A lone cysteine lies in the helical surface that this 82-residue minibinder faces on its target, the flagellar biosynthesis protein FlgN from Pseudomonadota. Every structure and effect on binding described here is computed, not measured.

Target sequence: MTIQAAQQLLSLLKSELQAAKQLNAMLLEEREALTNSNTAVIDEVSRKKQPLLVQLEQSGRQRNQLLKNVGFPPGKSGLEAFIDNQDASVARQLTQLTGELKQLARSCHEHNQINGGIVNVNRQYLQRAMSILRGREPDSDAYGPGGEYTSQVVRQPLIGRV

Starting binder: FEGMTEDEKEAAVAAMLDDMTRQIAARRRELEGEGPLTGDQAFFLYNAKASVIRLKILLSLGELPPEEVAAYIEKIAEYLKQ

Folding the sequences together gives this model.
Amino acid sequence: MTIQAAQQLLSLLKSELQAAKQLNAMLLEEREALTNSNTAVIDEVSRKKQPLLVQLEQSGRQRNQLLKNVGFPPGKSGLEAFIDNQDASVARQLTQLTGELKQLARSCHEHNQINGGIVNVNRQYLQRAMSILRGREPDSDAYGPGGEYTSQVVRQPLIGRV
Amino acid sequence: FEGMTEDEKEAAVAAMLDDMTRQIAARRRELEGEGPLTGDQAFFLYNAKASVIRLKILLSLGELPPEEVAAYIEKIAEYLKQ
């Protein structure tokens, strides 16, 4: 009964963790490309991140569905309740995997914030240069609230535009 | 969120994220109906989608409280209006 669900959850968490590790590595590669103004690599990393984001969303959805199927609520409370309902050996494995995933999720969030800051600084310089050369108003385009952006080097960061 | 338990807040915010996912998809279809997406439009929609996905993960793991996720959702909604 719950033994099958626990094995499925272990498998889902391992897969989710691997995708999160790949995303974390991509975000570090993105930072290096942003720092070096390497537009080709920025474009490539942006394309590679998209399927990882889809994978992560699907894994989270499957995790919530699995919890629901065995009578637990979705999300944090259901995950914690399910783990508390397992024997000690399984609970330890699940706790370790969720702990690693939490750490990677925080790392990805922090890297997104740093990368968004780099894009914002570049946008401020571009806006300043455009004002001097043409007297133009800044573009309303911006880097996303979570620090995400596309590969266009001359883009204006969202953070600098309220 | 007044008077809500933490579980109720999480559920409400998760529903808001699901709705935001639908709004982003609808906005993309709306813009594609006018012609191929510009680079700026693709950047805009990609950033919104990535932000929602990351927020879903952080919420589901308890790494961001529902109140902070809701604040990010409001920023994404304003971003979509542009």

Each mutant carries one substitution in the binder and is compared with the reference, the best design so far, beginning with the starting binder.

## K75F

Lys75, in the binder's third helix, rests against the target's Pro145. With phenylalanine here, predicted binding is essentially unchanged, and the reference stays. The ring finds no lasting partner, and the binder shifts, losing the salt bridge from its Arg54 to target Glu148 and the contact of its Tyr79 with Pro145. These interactions may contribute little.

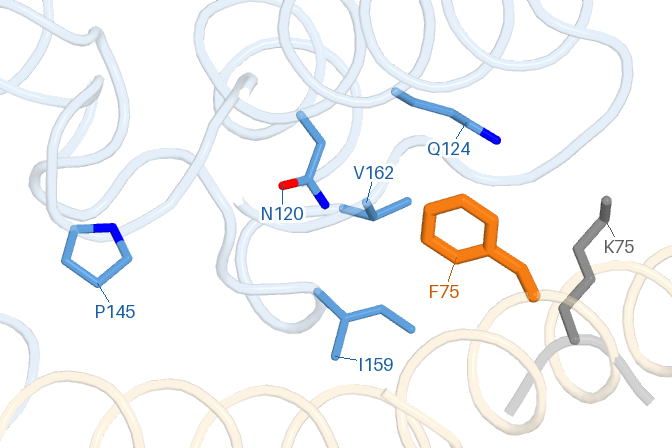
K75F, with the old side chain in gray, the new one in orange and target residues, including Asn120, Gln124 and Pro145, in blue. The close-ups each come from a single predicted structure, whose polar contacts are dashed; the text counts only contacts that most of the models share.

## I53H

Binder Ile53, in the second helix, lies against target Leu53 and Glu57. The histidine mutant comes out far behind in the prediction. It has no reliable modelled placement, but a polar ring is probably a poor substitute for branched hydrocarbon beside a leucine.

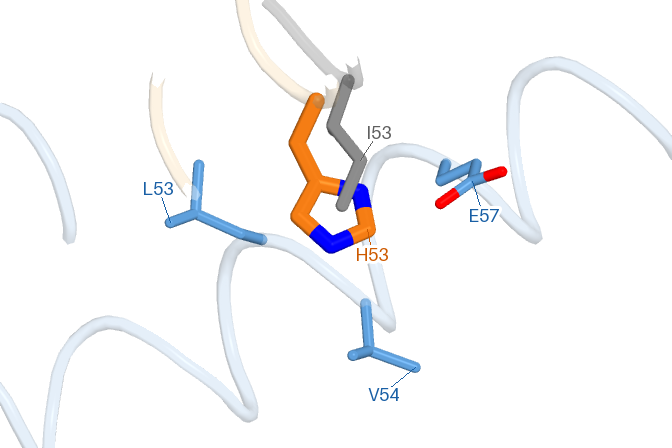
I53H beside target Leu53, Val54 and Glu57.

## G62E

Gly62, in a binder loop, only grazes target Lys76. Glutamate reduces predicted binding. The bound arrangement is uncertain, so contacts cannot explain why; the loop may need glycine's backbone freedom more than a charge near the lysine.

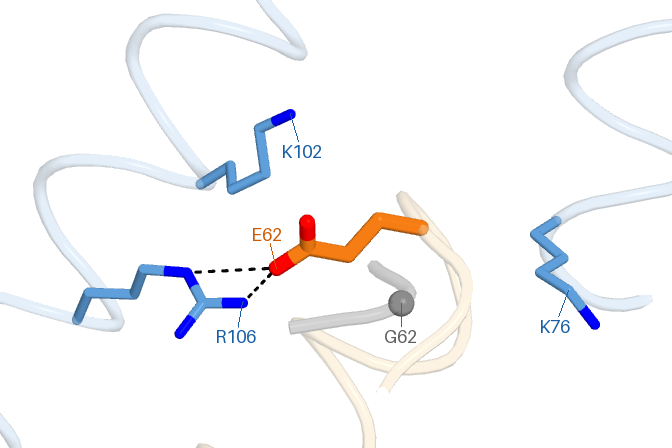
G62E with target Lys76, Lys102 and Arg106.

## I76M

The binder's third helix also touches target Pro145 through Ile76. Methionine leaves predicted binding about level and is not kept. It makes no stable contact, and the shifted binder loses the same Arg54 and Tyr79 interactions as with K75F, again suggesting that this patch matters little.

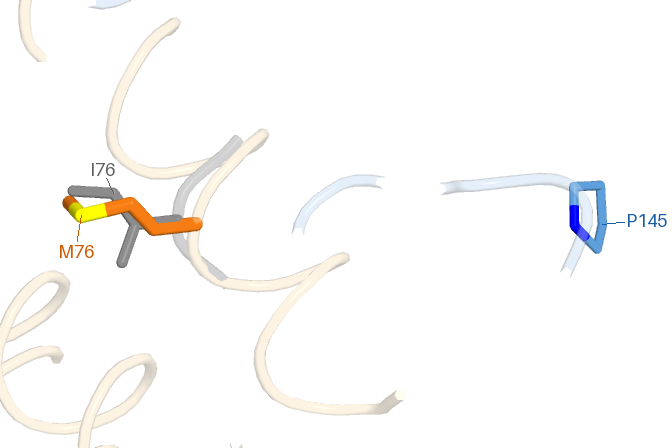
I76M and target Pro145.

## S60L

Ser60, late in the binder's second helix, forms a main-chain hydrogen bond with the backbone of target Lys76. With leucine, the mutant falls behind in the prediction. No dependable complex emerges. Leucine could make the same backbone bond, so its bulk or the missing hydroxyl is the likelier problem.

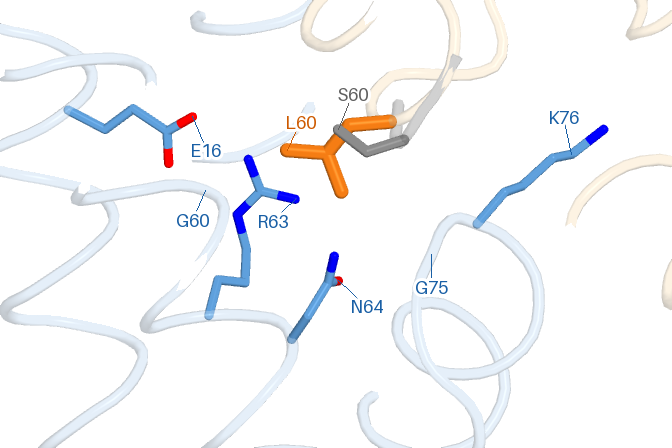
S60L laid onto the reference pose, near target Arg63, Asn64, Gly75 and Lys76.

## L61D

Next along the binder helix, Leu61 nestles against target Leu101 and Lys102. Predicted binding is greatly reduced by aspartate. The model cannot place this mutant with confidence; burying a carboxylate against nonpolar atoms plausibly costs more than the nearby lysine can repay.

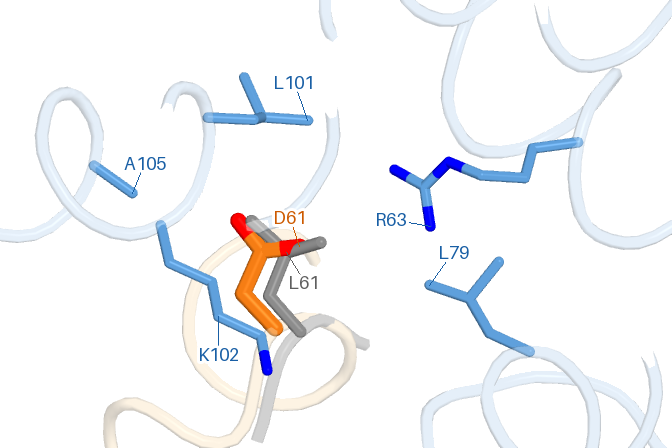
L61D overlaid on the reference pose, with target Leu79, Leu101, Lys102 and Ala105.

## Y72S

Tyr72, in the binder's third helix, brushes target His109 and Gln113. Serine makes little difference to predicted binding, so the reference stands. The small side chain holds no contact, while a shift brings binder Ala50 against target Leu53. The ring seems dispensable in this reference.

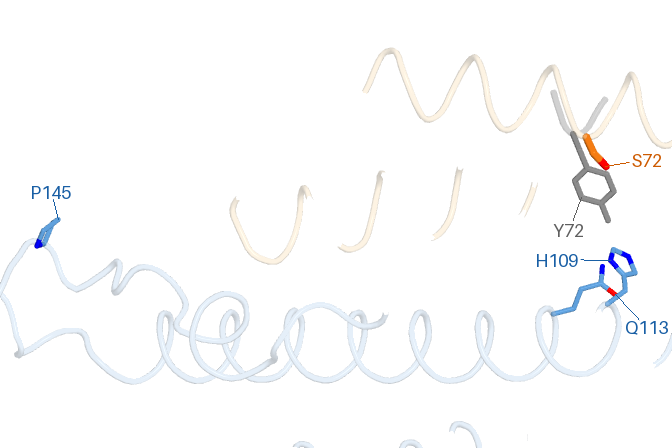
Y72S with target His109, Gln113 and Pro145.

## L61G

This substitution removes the binder side chain that meets target Leu101 and Lys102. The mutant trails far behind in the prediction and lacks a convincing bound position. Since glycine and aspartate both fare badly, lost hydrophobic packing is the simplest shared explanation, though either may also weaken the helix.

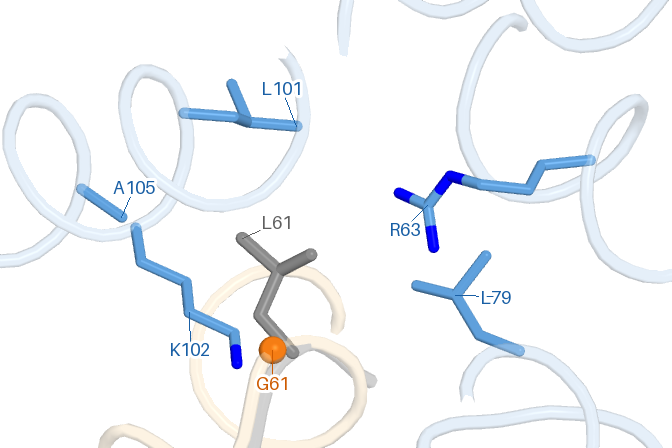
L61G superimposed on the reference pose, among target Leu79, Leu101, Lys102 and Ala105.

## E63W

From the binder loop, Glu63 leans on target Lys102 and Arg106, forming a salt bridge with the arginine. Tryptophan sharply reduces predicted binding. Its contacts cannot be assigned reliably, but a large neutral ring presumably cannot replace an acid facing basic side chains.

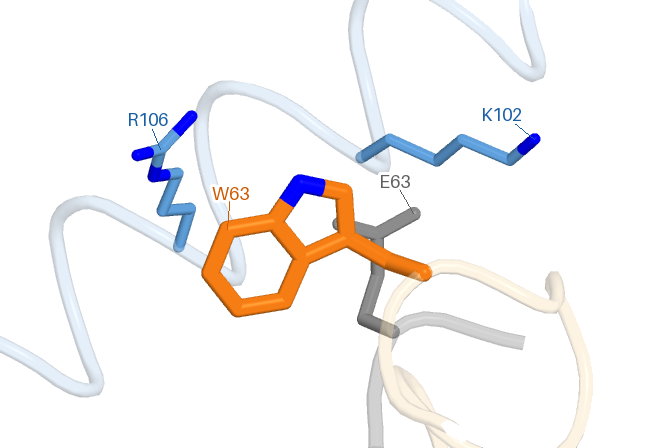
E63W beside target Lys102 and Arg106.

## L64M

Leu64, in the same binder loop, has no persistent contact with the target. Methionine improves predicted binding, and this mutant becomes the reference. The binder repositions, with both Met64 and Tyr72 settling against target His109. Methionine's flexible, unbranched chain may reach the histidine ring where leucine cannot.

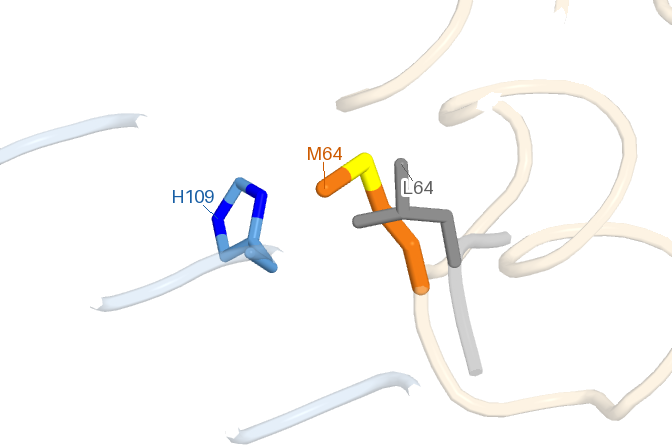
L64M and target His109.

## Y46Q

In the new reference, Tyr46 of the binder's second helix lies on target Gln50 and Leu53. The glutamine mutant comes out far ahead in the prediction and takes over as the reference, retaining L64M.

Gln46 hydrogen bonds to target Ser46, through both backbone and side chain, and to Gln50, while resting on Lys49 and Leu53. A slim amide appears to suit this partly polar surface better than a rigid ring. The accompanying shift may help too, bringing binder Phe43 against target Glu30 and Gly116, and binder Glu10 against target Gly75.

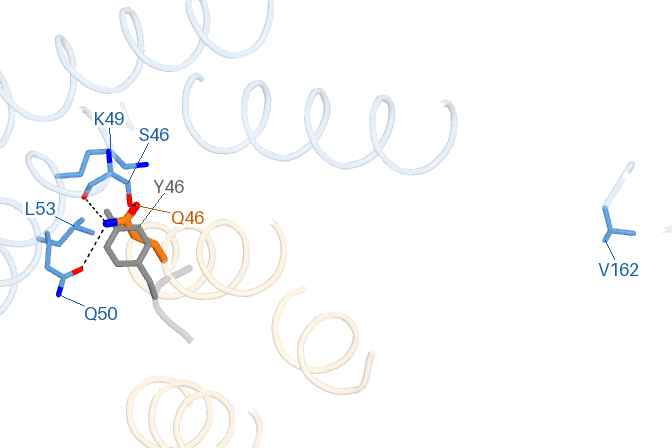
Y46Q with target Ser46, Lys49, Gln50 and Leu53.

## E63R

Binder Glu63 still touches target Lys102 and pairs with Arg106, now adding a hydrogen bond from its backbone. Reversing its charge with arginine greatly reduces predicted binding. No trustworthy arrangement results. Repulsion may contribute, but neutral tryptophan is also costly, which points to loss of the acid as the common cause.

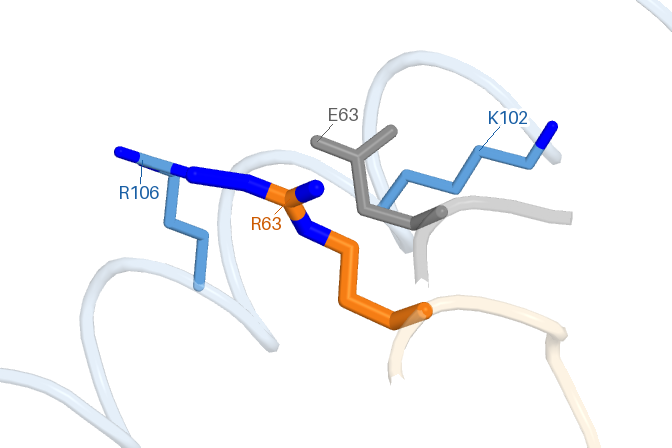
E63R beside target Lys102 and Arg106.

## Q46R

Arginine replaces binder Gln46, which bonds to target Ser46 and Gln50 and contacts Lys49 and Leu53. Predicted binding is reduced, so glutamine stays. Arg46 still bonds to target Ser46 and Gln50 and gains a salt bridge with Asp43, but presses against the like-charged Arg47. The binder also moves, giving up the packing its Glu10 and Phe43 gained with Y46Q. These costs probably outweigh the new charge pair.

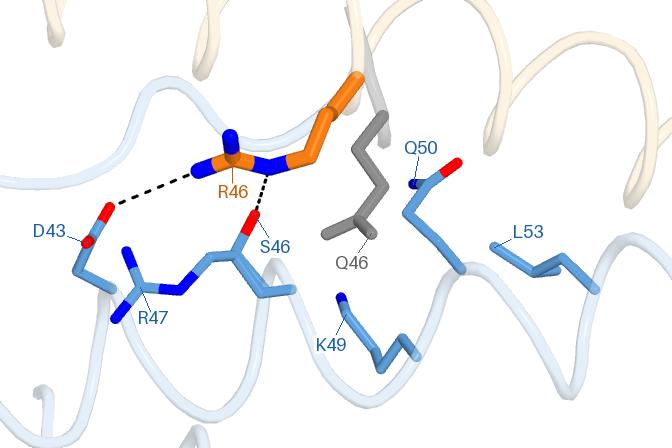
Q46R among target Asp43, Ser46, Arg47 and Gln50.

## F43I

Phe43, in the binder's second helix, now spans target Glu30, Asn115, Gly116 and Val119. Isoleucine puts the mutant far behind in the prediction. It keeps no steady hold on the target, and binder Asn47 loses its hydrogen bond to the backbone of target Asn112. This spot seems to need the ring's reach and flat face, beyond hydrophobicity alone.

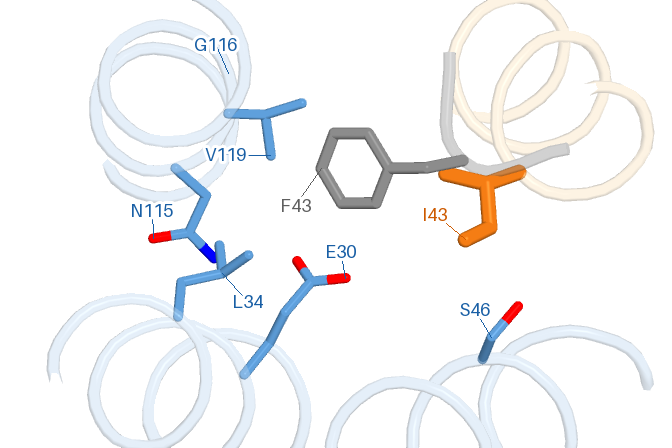
F43I with target Glu30, Asn115, Gly116 and Val119.

## R54F

In the reference, Arg54 of the binder's second helix lies along target Cys108, His109 and Asn112 and hydrogen bonds to the cysteine's backbone. With phenylalanine, predicted binding is greatly improved, and the substitution is kept.

The ring gives up that bond but retains the packing and extends it to target Leu23 and Leu27. Nearby, binder Ser51 switches its hydrogen bond from target Asn112 to Gln113. A pocket lined by leucines and cysteine likely accommodates an aromatic ring more readily than a charge that must shed water.

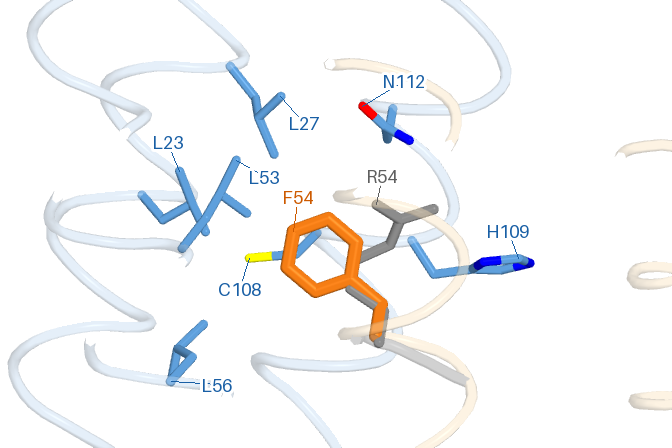
R54F among target Leu23, Leu27, Cys108, His109 and Asn112.

## The resulting design

The best design combines L64M, Y46Q and R54F. It comes out far ahead of the start in the prediction, with a confidently modelled interface.

Final binder: FEGMTEDEKEAAVAAMLDDMTRQIAARRRELEGEGPLTGDQAFFLQNAKASVIFLKILLSLGEMPPEEVAAYIEKIAEYLKQ

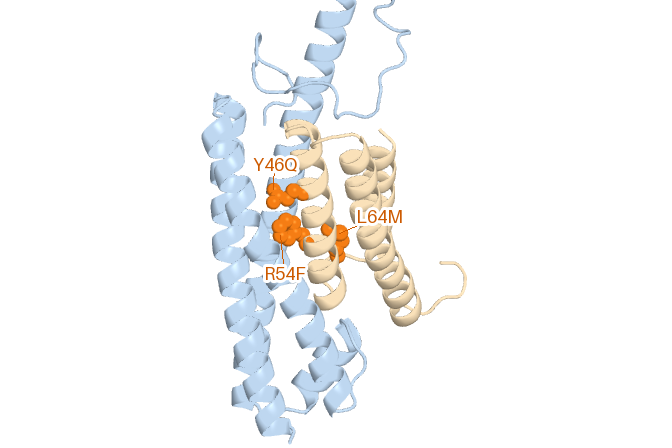
The whole final complex, with the target in pale blue, the binder in pale orange and the side chains from Y46Q, R54F and L64M as orange spheres.

Against FlgN, the predictions favor an interface carried by the binder's second helix and the following loop. They prefer aromatic rings at binder positions 43 and 54, facing target Gly116 and the Cys108 pocket respectively, and aliphatic side chains at 53 and 61, facing target Leu53 and Leu101. Around this core, they favor a neutral amide at binder position 46 and an acid at 63 to pair with target Arg106. Methionine is preferred at binder position 64, although its own contact is not evident in the final complex.

The third helix appears tolerant at positions 72, 75 and 76, at least in the starting design. Elsewhere on the binder, the predictions argue against shrinking the core side chains or making them polar, enlarging Ser60 or Gly62, removing the acid at 63, and placing a positive charge beside target Arg47.